Mutations in a minibinder against a Roadblock/LAMTOR2 domain

The target is a Roadblock/LAMTOR2 domain-containing protein from Oceanospirillaceae.

Target sequence: MDDFSEHSSHPKASQVRSILRGLIASSGGAVDAAATMTTDGLIIGSALKDNMDQDLFAAMNASLLVLAEKASGEVDIGNLKQVMVMGDKGLMLLTHVGHDAVLALATDPKANLGKILLDTNKTVSRLRELLA

Starting binder sequence: MSETEKMAVKIAEEFGKDKKVYIIKLFFEDKETGDDIFLIAVFDSKTNRLLHLYLVFKEGGEVKVRELPVN

Predicted structure:
């Protein structure tokens, strides 16, 4: 039985949610929450814990992406690929899925970063194919 | 910790309990991981208004800090 609620009306929301649940399951508890959203913060699909506020999660990640993109434009370093927000309660990882979407992950502070990054790359590849 | 990460943490530690401070590592498609770039975002804890935005990076082997406009 699926305990997560889905608030997105996107036609691929169910398929995105399935991919994200697979990521969480294969993480062995390292990934606490995952969402795929547009670059302006509209959720396409998500897999969050029951007591997590989906709208707040999306808004926070959209705001962080805006800041990262602003910084990138100020220094003209190249194409931003990924953003990692470092906190004492865990990591938040934002990764581009093509040009129009973003995968947002929240992870346990003890998560193996190397494994998380590998799993993220695989998941982005699947999402990119789905959303293309 | 890299020298840029050490500087990012040092900047973040200058702000007290009335601030929310985020240390953000940026990854670019054509950039080596050894040249880490950090963004420090400082928000007012009560209003959640962005107060400061610092970019920490290496240039010519030295760690530099640039404050970016927030408006």
């Amino acid at each position: 039985m699926d305990d997560f609620s889905e608030h997105s009306s996107h036609p691929k929301a169910s398929q995105v949610r399935s991919i994200l649940r697979g990521l969480i399951a294969s993480s062995g508890g390292a990934v606490d929450a995952a969402a795929t959203m547009t670059t302006d913060g509209l959720i396409i699909g998500s897999a969050l814990k029951d007591n997590m506020d989906q709208d707040l999660f999306a808004a926070m990640n959209a705001s962080l992406l805006v800041l990262a993109e602003k910084a990138s434009g100020e220094v003209d370093i190249g194409n931003l690929k990924q953003v990692m927000v470092m906190g004492d309660k865990g990591l938040m990882l934002l990764t581009h899925v093509g040009h129009d979407a973003v995968l947002a992950l929240a992870t346990d502070p003890k998560a193996n970063l190397g494994k998380i990054l590998l799993d993220t790359n695989k998941t982005v590849s699947r999402l990119r194919e789905l959303l293309a | 910790m890299s020298e840029t990460e050490k500087m990012a943490v040092k900047i973040a530690e200058e702000f007290g309990k009335d601030k929310k401070v985020y240390i953000i590592k940026l990854f670019f498609e054509d950039k080596e991981t050894g040249d880490d770039i950090f963004l420090i975002a400082v928000f007012d804890s009560k209003t959640n208004r962005l107060l400061h935005l610092y970019l920490v990076f290496k240039e010519g082997g030295e760690v530099k800090v640039r404050e970016l406009p927030v408006n």

All structures and binding outcomes here are computed predictions, not measurements.

The first step applies p.Leu26Tyr to the starting binder, whose first strand rests Leu26 against target Ala68, Leu80 and Val83. How would you summarise the predicted effect on binding?

Predicted binding is greatly reduced, and no reliable bound structure emerges. This nonpolar patch probably cannot accommodate a bulky ring with a hydroxyl. The starting design remains the parent sequence, the best so far and the basis for the next step.

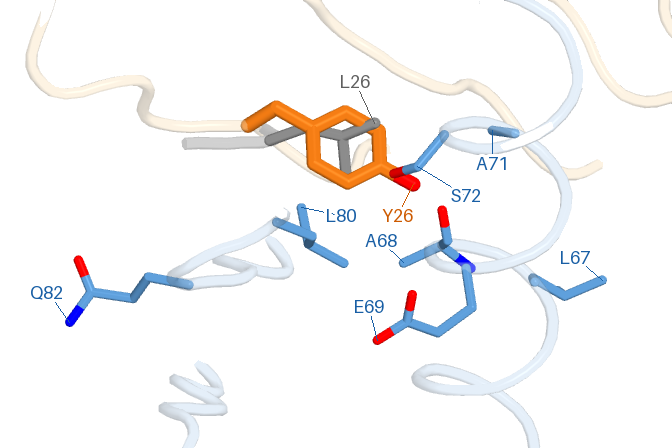
The p.Leu26Tyr variant laid onto the parent's pose near target Ala68 and Leu80, with the old side chain gray, the new one orange and target residues blue. In every panel, a dashed line is a polar contact in that particular model; some don't hold up in repeat predictions, and the text doesn't count them.

Binder Leu39, in the second strand, touches Leu67 and Ala71 on a target helix. Is p.Leu39Tyr expected to compromise binding?

Yes, predicted binding is weaker, so leucine stays. Tyr39 keeps those contacts, adds target Ala68 and hydrogen-bonds to the backbone of target Leu64 and Ala68. The gains do not explain the loss, though the larger ring may crowd the helix.

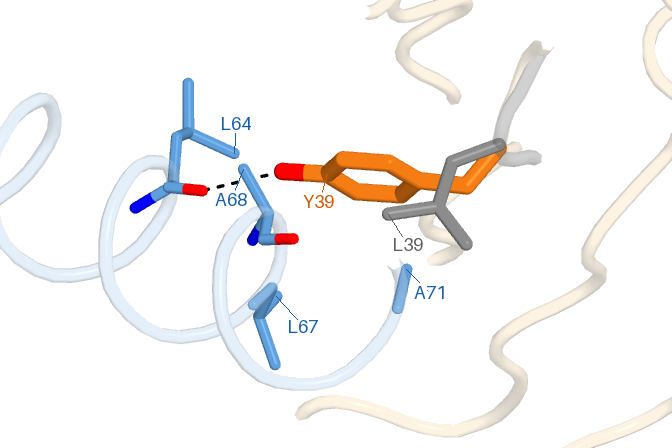
p.Leu39Tyr with target Leu64, Leu67, Ala68 and Ala71.

Beside binder Leu26 and its nonpolar patch, Phe28 meets target Ser72, Ile77 and Leu80, while third-strand Leu55 meets target Val75. What consequence do p.Leu26Ser, p.Phe28Leu and p.Leu55Arg together have for modelled binding?

It becomes much weaker, with no dependable placement of the binder, and the set is dropped. Shrinking the first two side chains and charging the third plausibly undermines hydrophobic packing, but their shares cannot be separated.

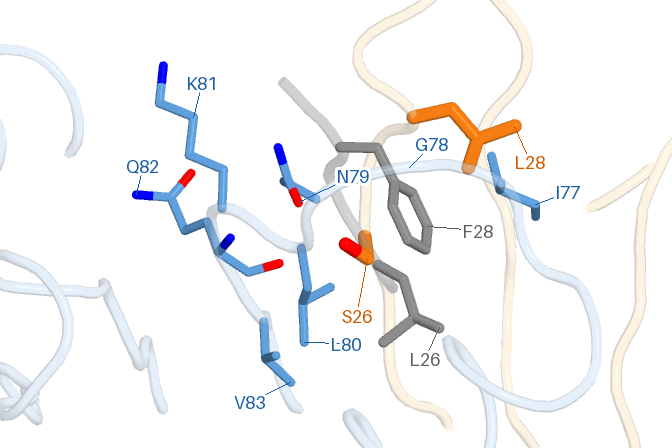
p.Leu26Ser and p.Phe28Leu laid onto the parent's pose, near target Ile77, Leu80 and Val83.

Binder Ile24 touches target Val85. Binder Phe27 pairs its backbone with target Lys81 and Gln82 and lays its ring on Gln82 and Met84, while fourth-strand Arg66 grazes target Glu74 and Val75. How would you sum up the predicted effect of p.Ile24Val, p.Phe27Lys and p.Arg66Lys?

Predicted binding falls sharply, the complex is uncertain, and the parent sequence stands. Valine offers less packing surface, and lysine lacks both the ring and arginine's broad hydrogen-bonding group. No single mutation can be blamed.

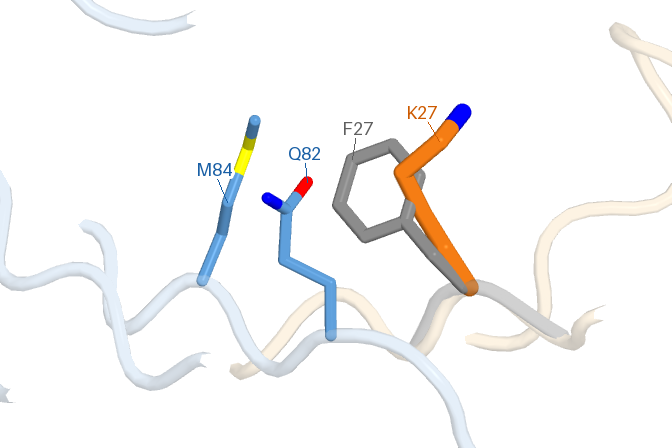
p.Phe27Lys with target Gln82 and Met84.

On the binder's first strand, Tyr22 touches target Val85, Lys25 pairs with and lies against target Met84, and Phe27 covers target Gln82 and Met84. Are p.Tyr22Phe, p.Lys25Arg and p.Phe27Lys together expected to compromise binding?

No, they improve predicted binding, and this variant becomes the parent sequence. Phe22 still touches Val85, while Arg25 and Lys27 keep the backbone pairing but lose side-chain packing. Binder Ile37 and Phe57 reach target Val75, and binder Lys31 hydrogen-bonds to the backbone of target Ile77, as binder Phe43, Leu53 and Leu55 lose contacts. The binder may sit more favorably, though no mutation is isolated. Lysine at 27 is evidently tolerable, which shifts suspicion in the previous step toward its companions.

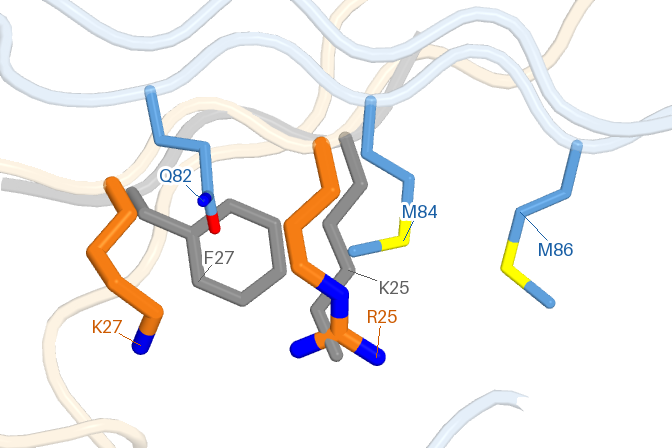
p.Phe27Lys and p.Lys25Arg with target Gln82, Met84 and Met86.

Ala12, in the binder's helix, has no lasting contact with the target. What consequence does p.Ala12Val have for predicted binding?

It becomes far weaker, so alanine stays. Val12 does not touch the target either, so contacts offer no explanation. Branched valine is a poorer helix former and may disturb the binder's own fold.

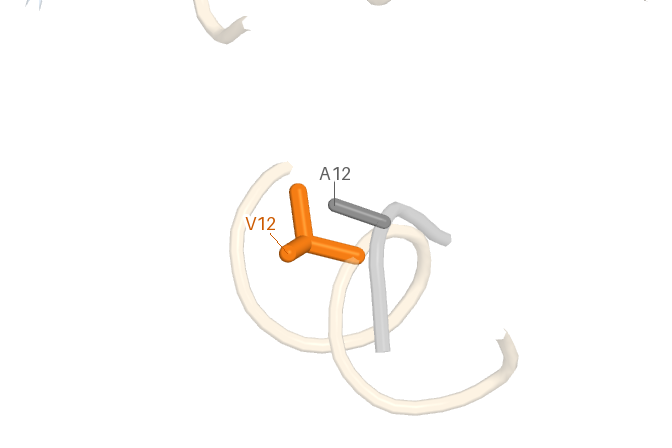
p.Ala12Val, with no target residue close enough to draw.

Binder Lys27 pairs with the target backbone, Phe28 lies against target Ser72 and the loop from Ile77 to Leu80, and binder loop residue Leu68 touches target Ala71 and Glu74. How would you summarise the computed effect of p.Lys27Tyr, p.Phe28Met and p.Leu68Met?

Computed binding is reduced, and the set is discarded. Tyr27 adds packing on target Gln82 and Met84, and Met68 reaches target Val75, but Met28 misses Ser72. Binder Leu26 also loses target Ala68, and binder Arg66 loses a hydrogen bond to the backbone of target Glu74. Flexible methionine may fill the site at 28 less well than a ring, although any of the mutations could contribute.

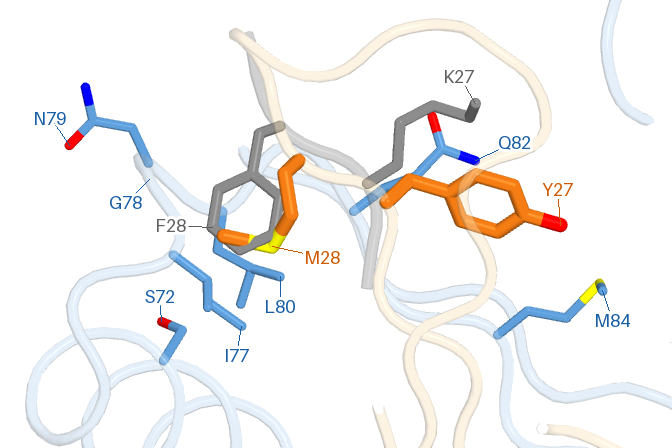
p.Phe28Met and p.Lys27Tyr with target Ser72, Ile77, Leu80, Gln82 and Met84.

Phe57, in the binder's third strand, rests on target Val75. Is p.Phe57Leu expected to compromise binding?

Yes, predicted binding suffers greatly, and phenylalanine is retained. Leu57 makes no steady target contact, and the hydrogen bonds from binder Lys31 and Arg66 to the target backbone disappear. The ring probably supplies the reach needed to meet Val75.

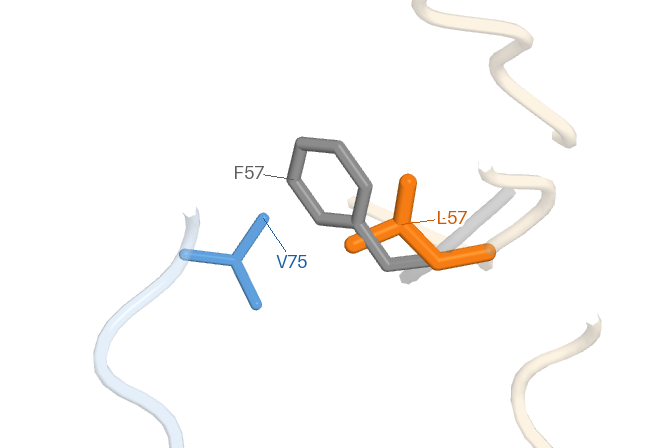
p.Phe57Leu with target Val75.

Val21, early in the binder's first strand, has no regular target contact. What consequence does p.Val21Tyr have for modelled binding?

It becomes stronger, and the variant is the new parent sequence. Tyr21 also stays clear of the target, while binder Lys31 loses its hydrogen bond and binder Ile37 loosens from target Val75. Contacts do not explain the gain; tyrosine may steady the binder's own sheet.

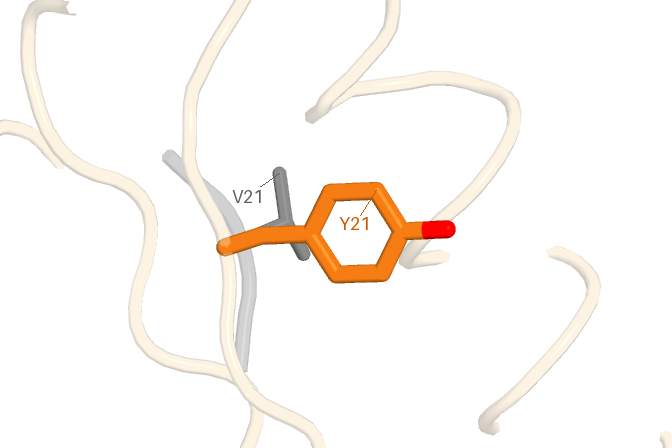
p.Val21Tyr, with no target residue near enough to show.

Binder Phe28 sits against target Ser72 and the Ile77 loop, Ile37 brushes target Val75 and Ile77, and Phe57 touches Val75. How would you sum up the predicted effect of p.Phe28Trp, p.Ile37Arg and p.Phe57His?

Predicted binding is greatly reduced, and the parent sequence is kept. Trp28 adds a hydrogen bond to Ser72, but Arg37 only skims Ile77 and His57 loses Val75. The binder also shifts: its Phe22, Ile24 and Leu26 lose target Val85, Leu64 and Ala68 respectively, while its Val9 and Glu13 meet target Leu113 and its Lys19 meets target Asp88. Polar replacements may suit the hydrophobic Val75 and Ile77 poorly, but the causes are entangled.

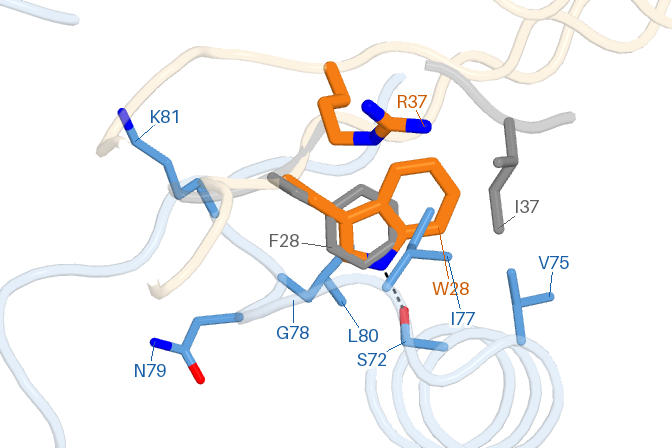
p.Phe28Trp and p.Ile37Arg with target Ser72, Val75, Ile77 and Leu80.

In the parent sequence, Val9 of the binder's helix has no steady target contact. Is p.Val9Ile expected to compromise binding?

No, predicted binding roughly matches the parent's, and valine stays. Ile9 likewise remains off the target, so the extra methylene probably matters little.

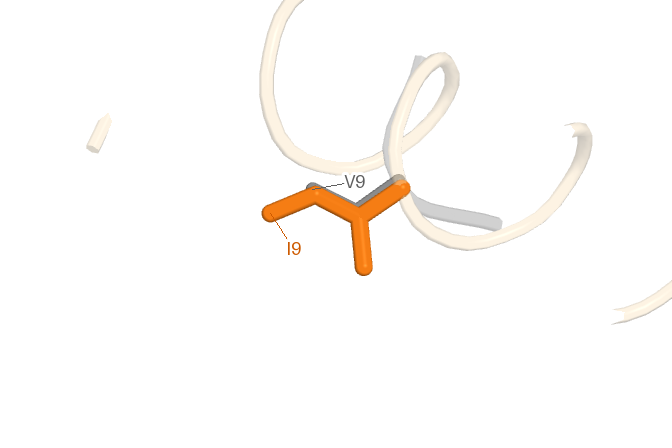
p.Val9Ile, with no target residue within drawing range.

Binder Glu29 pairs its backbone with target Asn79 and touches Asn79 and Lys81. Binder Arg66 forms a salt bridge and a hydrogen bond with target Glu74, and binder Leu68 touches target Ala71 and Glu74. What consequence do p.Glu29Ser, p.Arg66Val and p.Leu68Ala have for predicted binding?

It becomes weaker, and none is carried forward. Ser29 keeps the backbone pairing and the Lys81 contact, but Val66 and Ala68 no longer engage the target, and the shift toward target Leu113 recurs. Losing charge pairing and packing around Glu74 is a plausible joint cause.

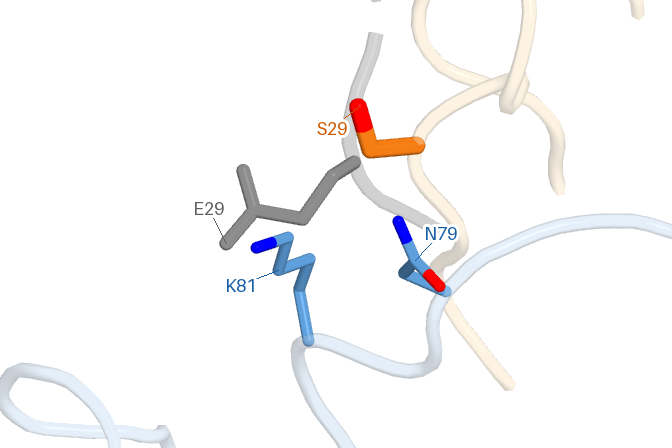
p.Glu29Ser with target Asn79 and Lys81.

Thr4 in the binder's helix is clear of the target. Binder Arg25 pairs with target Met84 and, in this parent, lies against it, while Lys27 pairs with target Lys81 and Gln82. How would you summarise the computed effect of p.Thr4Glu, p.Arg25Met and p.Lys27Asn?

Computed binding is reduced, so the parent sequence continues. Glu4 makes no contact, Met25 preserves the Met84 interactions, and Asn27 keeps the pairing while adding packing on Lys81 and Gln82. The same shift appears. The local contacts do not account for the decline, though asparagine's low preference for strands may contribute.

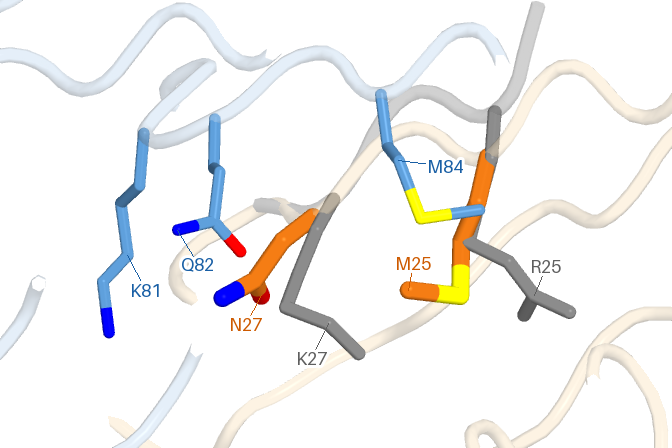
p.Lys27Asn and p.Arg25Met with target Lys81, Gln82 and Met84.

Binder Phe22 rests on target Val85. Is p.Phe22Tyr, which restores the starting residue, expected to compromise binding?

No, predicted binding is about the same, and phenylalanine stays. Tyr22 touches Val85 too, so either ring seems adequate. This suggests that the earlier three-mutation gain owed little to position 22.

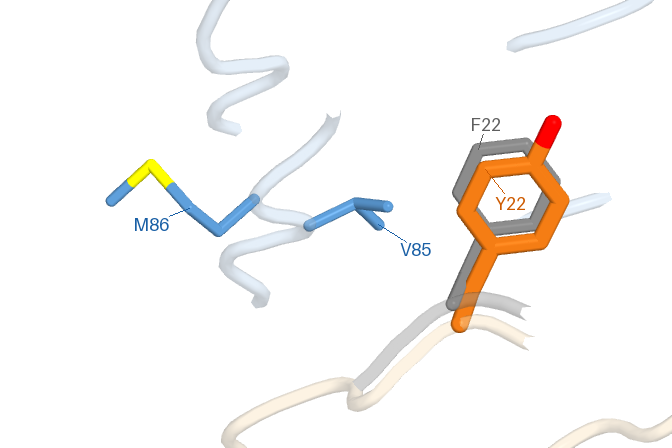
p.Phe22Tyr with target Val85 and Met86.

Binder Phe22 and Phe57 touch target Val85 and Val75 respectively, and binder Arg66 bonds with target Glu74. What consequence do p.Phe22Lys, p.Phe57Leu and p.Arg66Tyr have for modelled binding?

It becomes much weaker, no trustworthy complex results, and the set is rejected. Leucine at 57 was already damaging alone in an earlier parent. Losing the ring at 22 and the positive charge at 66 may add to that.

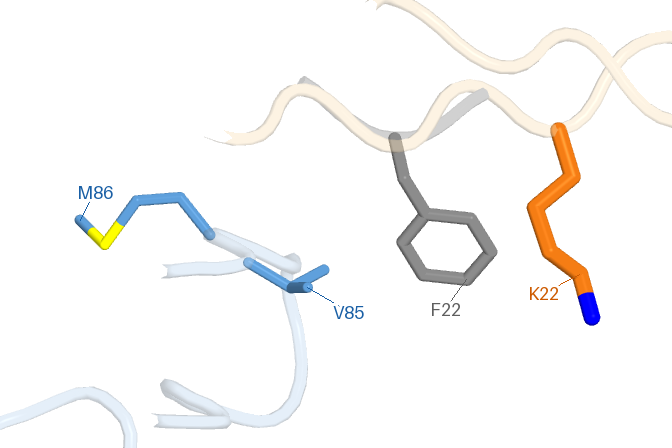
p.Phe22Lys laid onto the parent's pose, with target Val85 and Met86.

Binder Arg25 pairs its backbone with target Met84 and lies against that residue. How would you sum up the predicted effect of the charge reversal p.Arg25Glu?

Predicted binding is essentially unaltered, and arginine stays. Glu25 keeps both interactions, suggesting that the backbone matters more than the charge. The shift toward target Leu113 occurs here too, so that movement alone need not weaken predicted binding.

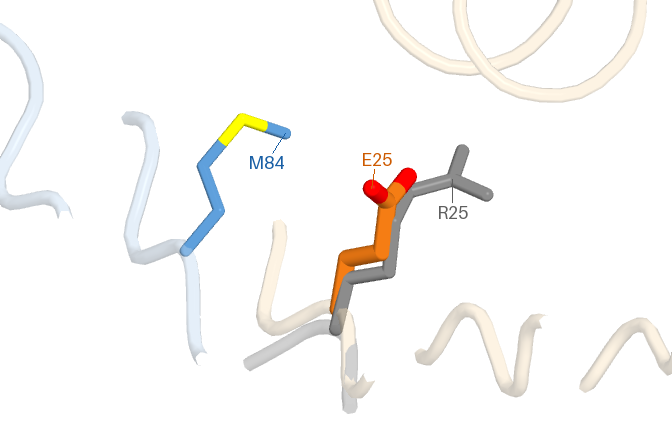
p.Arg25Glu with target Met84.

Binder Glu29 meets target Asn79 and Lys81, Phe57 meets target Val75, and Leu68 meets target Ala71 and Glu74. Are p.Glu29Met, p.Phe57Asp and p.Leu68Ser together expected to compromise binding?

Yes, predicted binding is weaker, and they are not kept. Met29 retains the backbone pairing and the Lys81 contact, but Asp57 and Ser68 lose touch with the target and the binder shifts as before. Lost hydrophobic packing is a likely reason, although contacts do not explain why the decline is milder than with p.Phe57Leu alone.

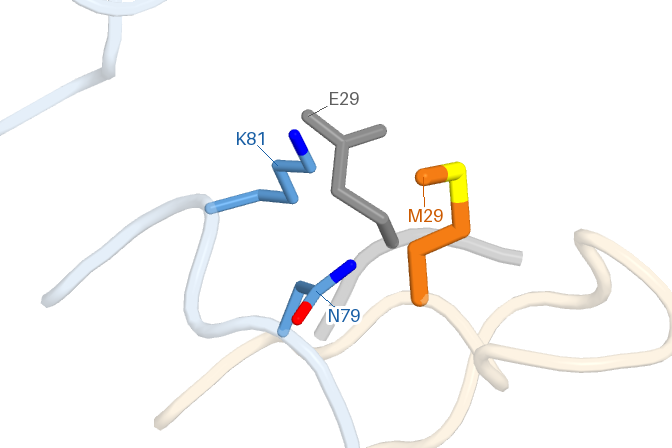
p.Glu29Met with target Asn79 and Lys81.

The best design carries p.Val21Tyr, p.Tyr22Phe, p.Lys25Arg and p.Phe27Lys. It is predicted to bind far better than the starting design, with a confidently modelled interface.

Final binder sequence: MSETEKMAVKIAEEFGKDKKYFIIRLKFEDKETGDDIFLIAVFDSKTNRLLHLYLVFKEGGEVKVRELPVN

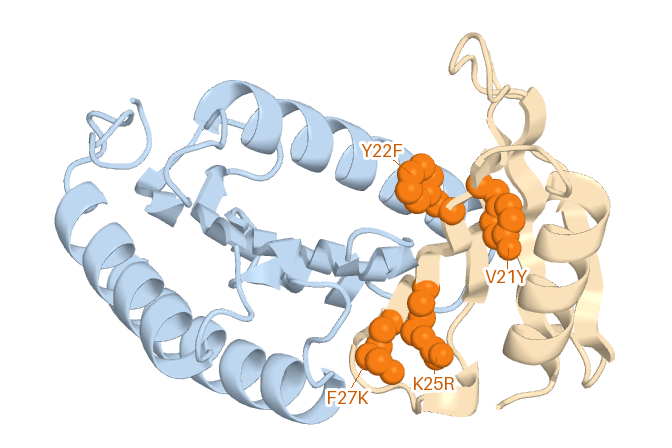
The whole final complex, with the target pale blue, the binder pale orange and side chains that differ from the start as orange spheres.

For this target, the predictions favor a binder strand whose positions 23, 25, 27 and 29 hydrogen-bond through their backbones along target Asn79 to Met86. Position 25 accepts either charge, and lysine serves at 27 without a ring. The intervening side chains supply hydrophobic packing: phenylalanine or tyrosine at 22 on target Val85, isoleucine at 24 on Leu64 and Val85, leucine at 26 on Ala68, Leu80 and Val83, and phenylalanine at 28 against Ser72 and the Ile77 loop.

Along the target helix and the loop after it, the predictions favor binder Leu39 on Leu67 and Ala71, and binder Phe57 on Val75. Binder Arg66 and Leu68 near target Glu74 also look worth keeping, although they, like Ile24 and Phe28, were changed only in combinations. Away from the interface, alanine at 12 and tyrosine at 21 are favored. The predictions argue against tyrosine at 26 or 39, valine at 12 and loss of the phenyl ring at 57, and against assuming that extra contacts make a better binder.